# Designing against a basic, aromatic face of a PIN domain

The surface covered by this binder mixes positive charge with greasy and aromatic side chains. Several arginines lie beside leucine, isoleucine and histidine residues, and a tail near the end of the chain adds proline and tryptophan. It belongs to a PIN domain-containing protein from Myxococcia; PIN domains are best known as metal-dependent nucleases. The sequence used here may be one domain of that protein.

Target sequence: MSRYVVDTDVLANVQRAGHALTLRELGTLPVVITDTVWDELTVGASLAGAPERLVQEAEAMLKAIAGAPTVLVPQSLEAQTLVQLQLPPVTEGMGEHSVIAYACHHPDATAILHDRRALHRGIEELRGRVLSLHGFLDVLRREYGLAPKAAHQISEWYCVRNKPQRRPLWW

The binder is a helical miniprotein of 81 residues.

Starting binder sequence: MVKKKKIKLAKKIVEFLEEREKEKNKKEFKKDVKKLRKLYDKIKKNPDDAVEFLILLYEMNKKGLDPETDEILDDALIKFA

In the starting model, three of the binder's helices met the target. From helix 1, binder F16 rested on target L169 and W170. On helix 3, binder L54 and Y58 met target I123, Y58 and N61 reached H120, N61 also hydrogen-bonded to R116, and E52 formed a salt bridge with R127. On helix 4, binder D74 paired with target R116 and E68 with R166, while L77 sat on L119 and I78 on Y158. The backbone of I78 also hydrogen-bonded to target S132.

Structures and outcomes alike are computed: each effect is a structure prediction model's estimate of the interface, and no experiment has confirmed any of them. Each trial below was built on the current lead and compared with it.

## Trial 1: D to N at position 75

Position 75 lies on helix 4 of the binder, where the aspartate touched target P168. The substitution to asparagine kept almost the same size but removed the negative charge.

It was predicted to be neutral, and the starting design remained the current lead. N75 still rested on P168, although N61, elsewhere on the binder, lost its hydrogen bond to target H120. D75 had no salt bridge to lose, which may be why the charge was dispensable here.

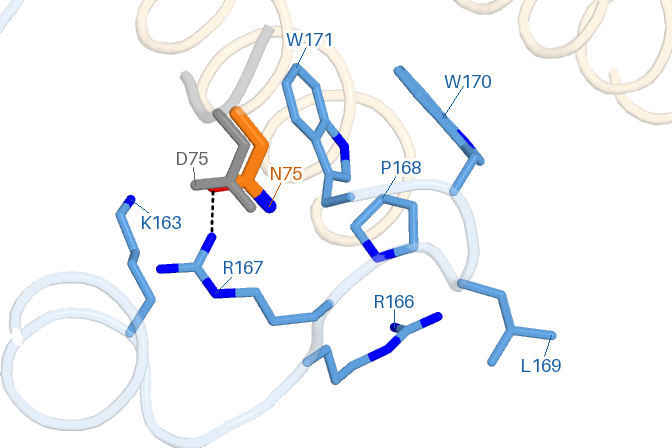
Close-up of D75N, with the old side chain in gray, the new one in orange and target residues, including P168, L169 and W170, in blue. The close-ups each come from a single predicted structure, whose polar contacts are dashed; the text goes by what most predictions agree on, which may be fewer bonds.

## Trial 2: N to D at position 61 and I to Y at position 78

Two substitutions were made together. On helix 3, binder N61 hydrogen-bonded to target R116 and H120. On helix 4, I78 packed against target Y158, and its backbone hydrogen-bonded to S132.

The modelled interaction became much stronger, so both substitutions were carried forward in a new current lead. D61 now formed a salt bridge with R116 and kept its hydrogen bond to H120. Y78 hydrogen-bonded to H114 and packed on H114, S132 and H134, while its backbone kept the bond to S132. An acid facing an arginine and a polar aromatic ring among histidines are both plausible contributors, but the pair was tested as a unit, so neither can be given the credit.

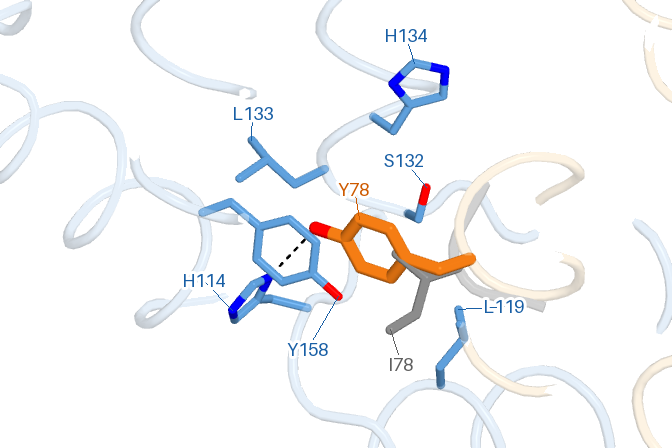
Close-up of I78Y, with target residues including H114, S132, H134 and Y158.

## Trial 3: A to M at position 81

The binder's last residue, A81, sits in a loop after helix 4 and touched target L119. Methionine put a much longer, flexible, nonpolar side chain in its place.

The substitution was predicted to be strongly deleterious, and the current lead stood. The model no longer settled on a trustworthy placement for the binder, so there were no new contacts to interpret. The added bulk may be hard to accommodate at this spot, but that is only an inference.

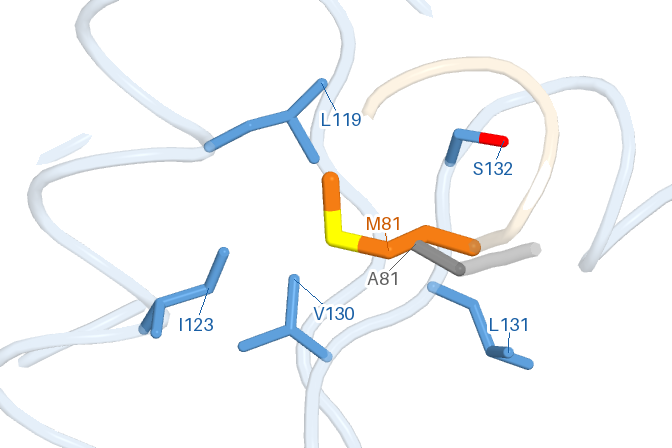
Close-up of A81M, with target residues including L119, I123, V130 and S132.

## Trial 4: D to E at 75, Y to L at 78, K to Q at 79 and A to I at 81

Four neighbors at the end of the binder changed at once. In the current lead, D75 made only slight contact with target L169 and W170. Y78 held its contacts with H114, S132 and H134. K79 packed on H134, L169 and W170 and hydrogen-bonded to the backbone of L169, and A81 touched L119.

The modelled interaction became far weaker, and none of the four was kept. Once again the prediction gave no dependable docked arrangement. Without contacts to compare, the trial cannot show which substitution did the damage.

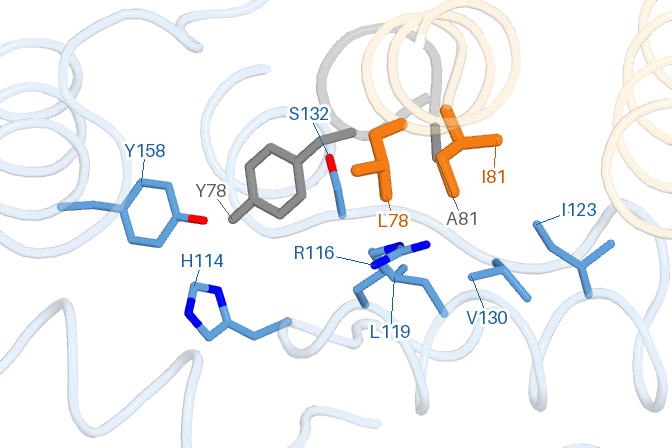
Close-up of Y78L and A81I, with target residues including H114, L119, I123 and S132.

## Trial 5: K to L at 3, D to L at 74, K to H at 79 and A to M at 81

This set spanned both ends of the binder. K3, in the opening loop, was only marginally in contact with target E143. D74, on helix 4, packed on R116 and formed a salt bridge with it. K79 lay against H134, L169 and W170, and A81 against L119.

The combination was predicted to be deleterious, and the current lead was unchanged. This time M81 did find a place, packing on target L119, I123, V130 and L131 and bonding to S132 through its backbone. H79 hydrogen-bonded to H134 and packed on W170 and W171. L74 still lay on R116 but could no longer pair with its charge, a likely part of the cost, though four substitutions were tested together.

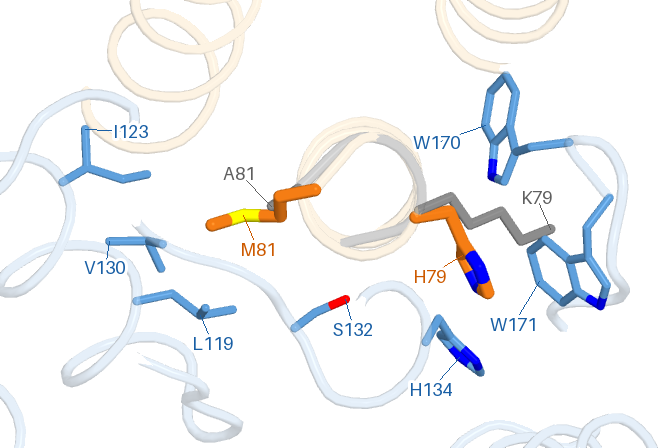
Close-up of A81M and K79H, with target residues including L119, I123, H134 and W170.

## Trial 6: D to N at 61 and D to E at 75

One substitution restored the original asparagine on helix 3; the other lengthened an acid on helix 4. In the current lead, D61 had its salt bridge with target R116 and a hydrogen bond to H120, while D75 had only light contact with L169 and W170.

Together they were predicted to be neutral, and the current lead stayed in place. N61 kept only a faint contact with H120, whereas E75 formed salt bridges with R116 and K163. The new charge pairs may have made up for the lost one.

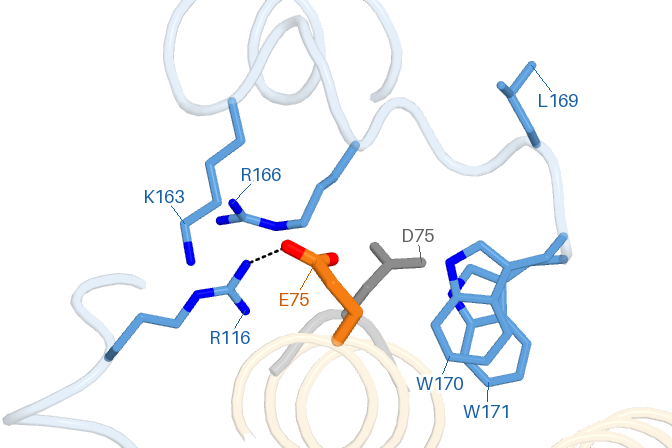
Close-up of D75E, with target residues including R116, K163, R166 and W170.

## Trial 7: K to R at 12 and K to N at 79

K12, on helix 1, had slight contact with target W171. K79, on helix 4, packed on H134, L169 and W170 and hydrogen-bonded to the backbone of L169. Arginine preserved the charge at position 12; asparagine shortened the side chain and removed the charge at 79.

The modelled interaction became much weaker, and neither substitution was adopted. The binder shifted on the target. N79 kept its hydrogen bond to the L169 backbone but lost H134, and R12 made only a marginal contact with L169. Elsewhere, binder K5 lost its salt bridge with target D138 and Y58 lost I123. The shift may explain the loss, but its cause cannot be assigned to either substitution.

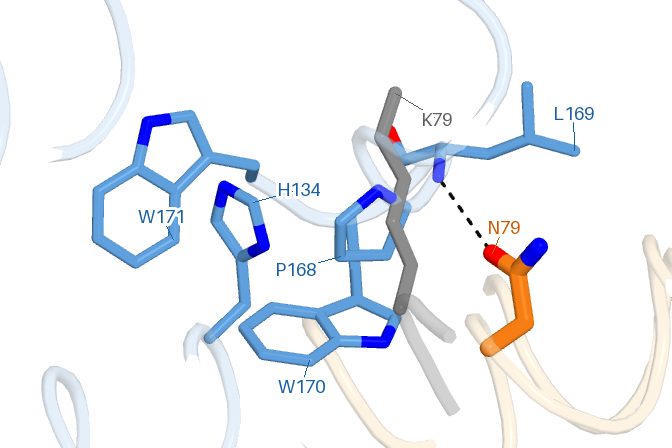
Close-up of K79N, with target residues including H134, P168, L169 and W170.

## Trial 8: Y to T at position 78

This trial changed Y78 alone. Its side chain lay among target H114, S132 and H134, with a hydrogen bond to H114, and its backbone bonded to S132. Threonine is much smaller and has no ring, but it keeps a hydroxyl group.

The prediction was neutral, so the tyrosine stayed in the current lead. T78 packed on target L119 and retained the backbone bond to S132, which may have helped it hold its ground. Even so, the contacts do not fully explain the tie, because the E52 salt bridge with R127 and the L77 contact with I123 also disappeared.

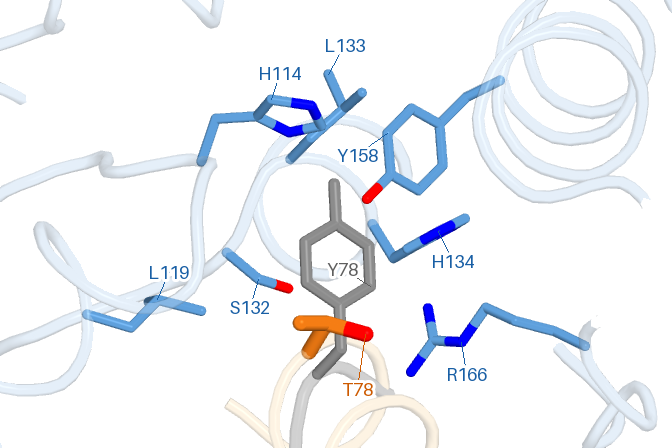
Close-up of Y78T, with target residues including H114, L119, S132 and H134.

## Trial 9: K to M at 3, K to H at 12, L to Y at 77 and Y to M at 78

Two lysines near the start of the binder and two adjacent residues on helix 4 were replaced. K3 and K12 made only slight contacts, with target E143 and W171 respectively. L77 packed on L119 and I123, and Y78 on H114, S132 and H134.

The group was predicted to be strongly deleterious, and the current lead was retained. No reliable binding arrangement emerged, so the contacts cannot show which of the four mattered.

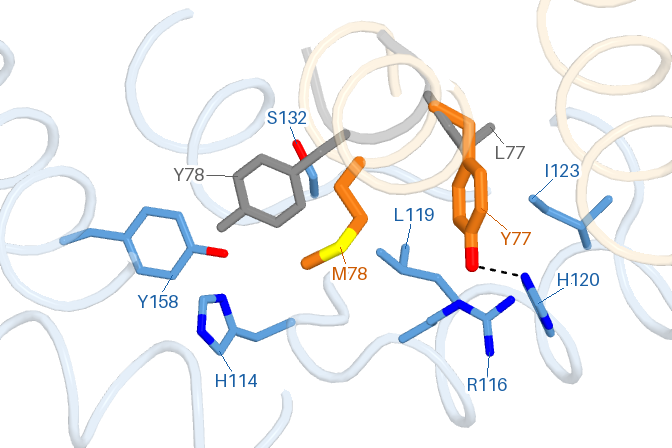
Close-up of Y78M and L77Y, with target residues including H114, L119, I123 and S132.

## Trial 10: L to V at position 77

Here L77 was tested by itself. This helix 4 leucine packed on target L119 and I123; valine is also nonpolar, but smaller.

The modelled interaction weakened, and leucine was kept. V77 only grazed L119, H120 and I123, even though the neighboring Y78 gained contact with L119. The shorter side chain probably fills less of this greasy patch.

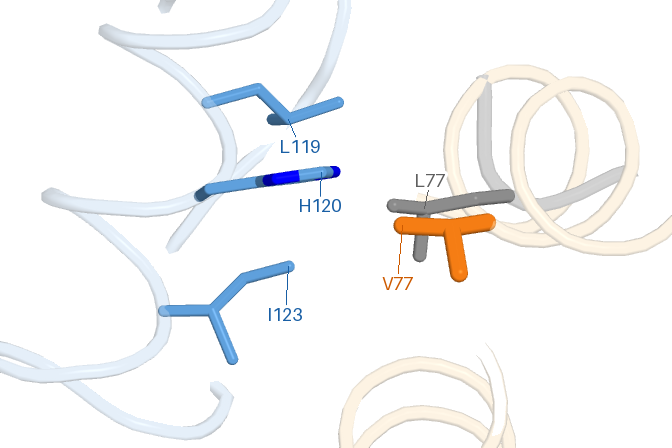
Close-up of L77V, with target residues L119, H120 and I123.

## Trial 11: V to L at 51, D to Q at 61, Y to N at 78 and K to W at 79

V51, on helix 3, packed on target G128. D61 formed its salt bridge with R116 and its hydrogen bond to H120, Y78 lay among the histidines, and K79 reached H134, L169 and W170. These four were replaced together.

The result was predicted to be deleterious, leaving the current lead as it was. W79 spread over H134, C159, P168, W170 and W171, and N78 hydrogen-bonded to the backbone of H114. Q61 and L51, however, made only light contacts. Salt bridges to R116, R127 and D138 all vanished, and that combined loss may have outweighed the tryptophan's broad contact.

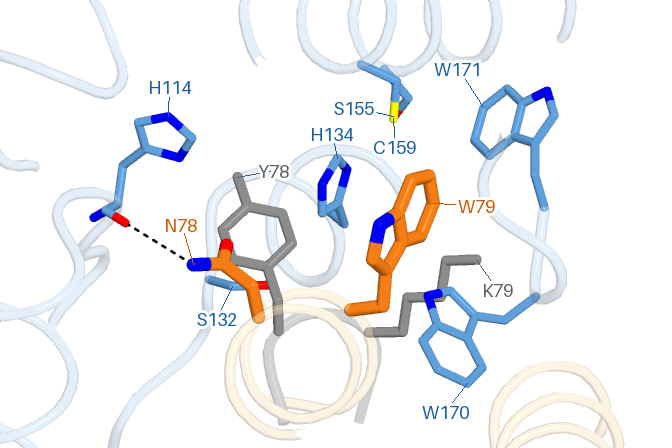
Close-up of K79W and Y78N, with target residues including H114, H134, C159 and W170.

## Trial 12: L to Q at position 77

The leucine on target L119 and I123 was replaced by glutamine, which is similar in length but polar.

This substitution was predicted to be deleterious, and L77 remained. Q77 hydrogen-bonded to target H120 but gave up its packing on L119 and I123. A polar amide is probably a poor partner for those two nonpolar residues, and one hydrogen bond did not make up the difference.

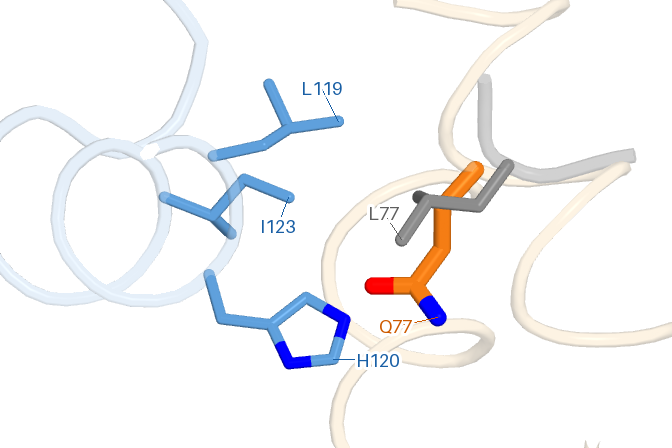
Close-up of L77Q, with target residues L119, H120 and I123.

## Trial 13: L to Q at position 54

L54 sits on helix 3 and packed on target I123. Glutamine tested whether a polar side chain could serve there.

The modelled interaction became weaker, and the leucine stayed. Q54 still touched I123 and added a hydrogen bond to the backbone of R127, while binder D74 gained a salt bridge with K163. Despite these extra contacts, the polar amide is likely a worse match for isoleucine than leucine is.

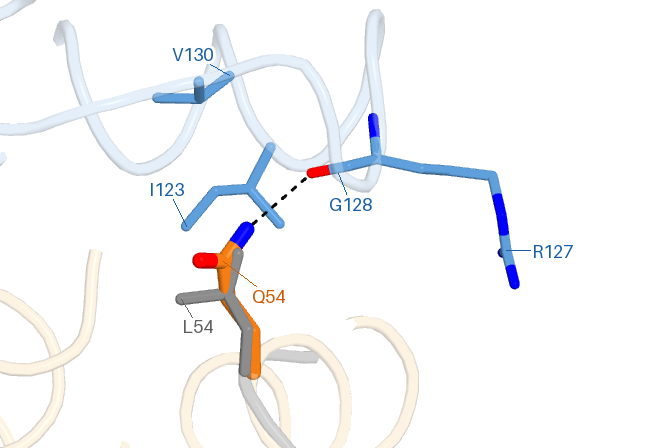
Close-up of L54Q, with target residues I123, R127, G128 and V130.

## Trial 14: E to L at 52, L to A at 54, E to S at 71 and D to Y at 74

Three of these four substitutions removed an acid. E52 formed a salt bridge with target R127, E71 lay at the edge of contact with K163, and D74 paired with R116. The fourth trimmed L54, which packed on I123.

Together they were predicted to be strongly deleterious, and the current lead held. The model could not place the variant with any assurance. Stripping three negative charges from a surface facing basic residues is a reasonable suspect, although the smaller side chain at 54 may have contributed.

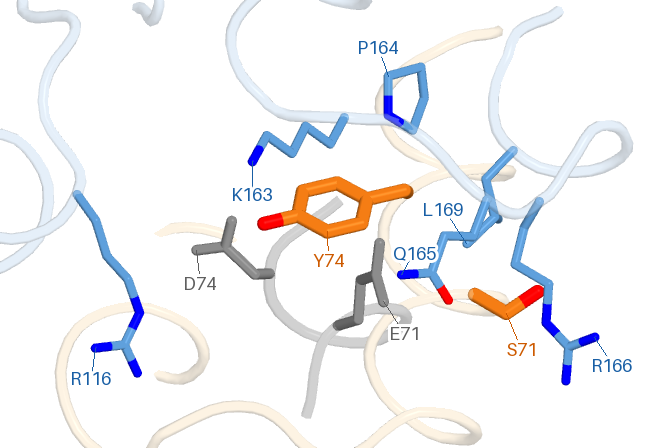
Close-up of D74Y and E71S, with the variant laid onto the earlier design's pose and target residues including R116, K163 and R166.

## Trial 15: I to V at position 55

I55, on helix 3, packed on target R127. Valine is slightly smaller and equally nonpolar.

The substitution was predicted to be beneficial, and V55 entered the new current lead. It packed on R127 just as isoleucine had, so the contacts do not explain the gain.

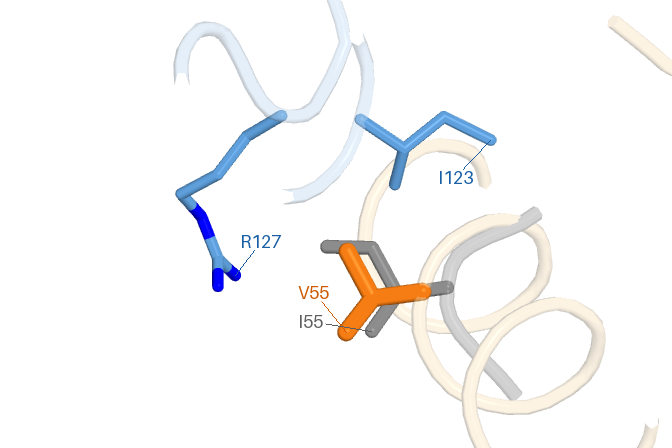
Close-up of I55V, with target residues I123 and R127.

## Trial 16: E to K at 19, K to E at 42, Y to A at 58 and K to N at 79

Two of these positions, 19 on helix 1 and 42 on helix 2, had no steady contact with the target. Y58, on helix 3, packed on H120 and I123. K79, on helix 4, now lay against P168 and W170.

The modelled interaction became stronger, and all four substitutions were carried forward in a new current lead. A58 kept I123 but not H120, which binder K62 now covered. N79 remained on W170, and L77 lost its contact with I123. The smaller alanine may have left room for K62, but the set was not separated, so the gain belongs to the group.

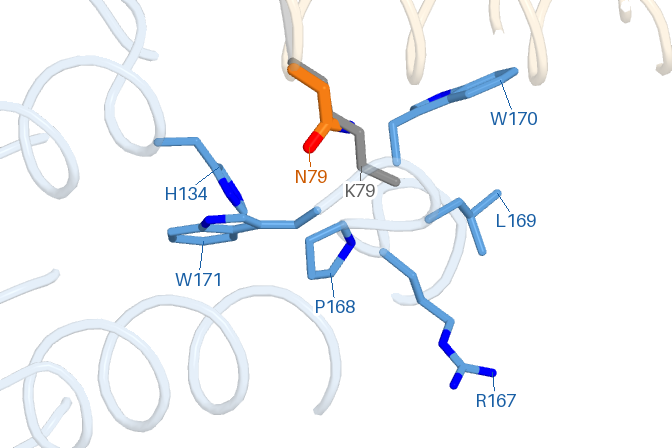
Close-up of K79N, with target residues including H134, P168, L169 and W170.

## Trial 17: F to I at position 16

F16, on helix 1, packed on target W170. Isoleucine is nonpolar too, but it lacks the aromatic ring.

The prediction was strongly deleterious, and phenylalanine was retained. The variant had no dependable pose from which to read contacts. The likeliest inference is that W170 favors the broad, flat face of an aromatic partner.

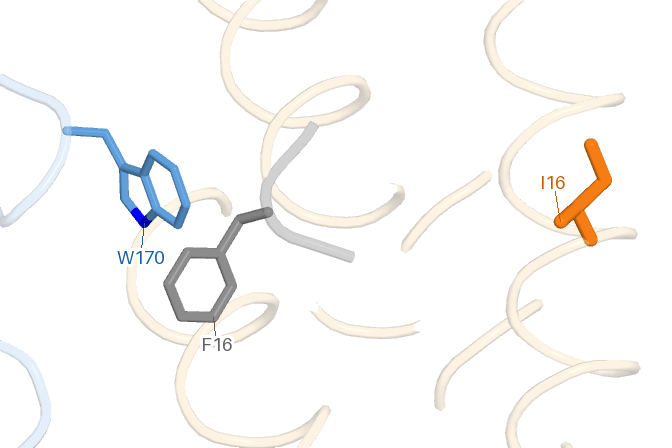
Close-up of F16I, with the variant laid onto the earlier design's pose and target residue W170.

## Trial 18: L to I at position 54

L54 still packed on target I123. Isoleucine has the same size and nonpolar character but branches differently.

The modelled interaction weakened, and L54 stayed. I54 also packed on I123, so the listed contacts do not account for the loss; a difference in side-chain shape is possible.

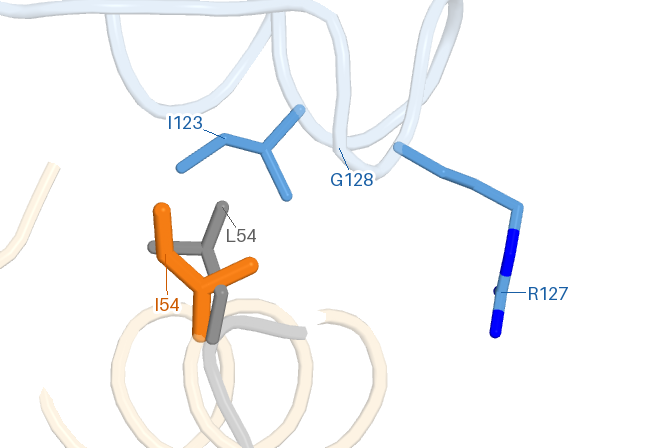
Close-up of L54I, with target residues I123, R127 and G128.

## The best design overall

The lead established in Trial 16 was the best of the series, with a predicted interaction far stronger than the starting design's. It carries D61, Y78, V55, K19, E42, A58 and N79.

Final binder sequence: MVKKKKIKLAKKIVEFLEKREKEKNKKEFKKDVKKLRKLYDEIKKNPDDAVEFLVLLAEMDKKGLDPETDEILDDALYNFA

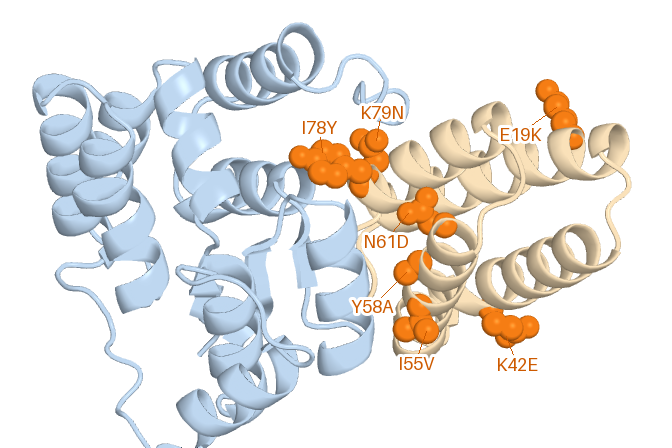
The whole final complex, with the target in pale blue, the binder in pale orange and the side chains that differ from the start shown as orange spheres.

## What this target wants from a binder

The predictions favor an aromatic side chain at binder position 16, against target W170; isoleucine there was strongly unfavorable. They also favor leucine at 54, near I123, and at 77, beside L119 and I123. Glutamine weakened the modelled interaction at both positions, as did isoleucine at 54 and valine at 77. The tests at 77 came before Trial 16, after which its contact with I123 was gone.

Acids suit the basic part of the site. In the final model, D61 and D74 both pair with R116, and E52 pairs with R127. Replacements of D74 went badly, but always alongside other substitutions. Position 61 is less clear-cut, since asparagine was tolerated when E75 arrived with it. Position 75 itself accepted asparagine without penalty.

At 78, tyrosine arrived with a large gain shared with D61, yet threonine alone did equally well, so the ring is not shown to be essential. Valine is favored at 55. Asparagine at 79 depended on its companions, losing with R12 and winning within the Trial 16 group.

The choices to avoid are polar replacements at 54 and 77, loss of the aromatic ring at 16, and methionine at 81, where alanine remains the safer choice. Removing several acids together also looks risky. Broad new contact is no guarantee either: tryptophan at 79 touched more of the target, but its group was still predicted to bind less well.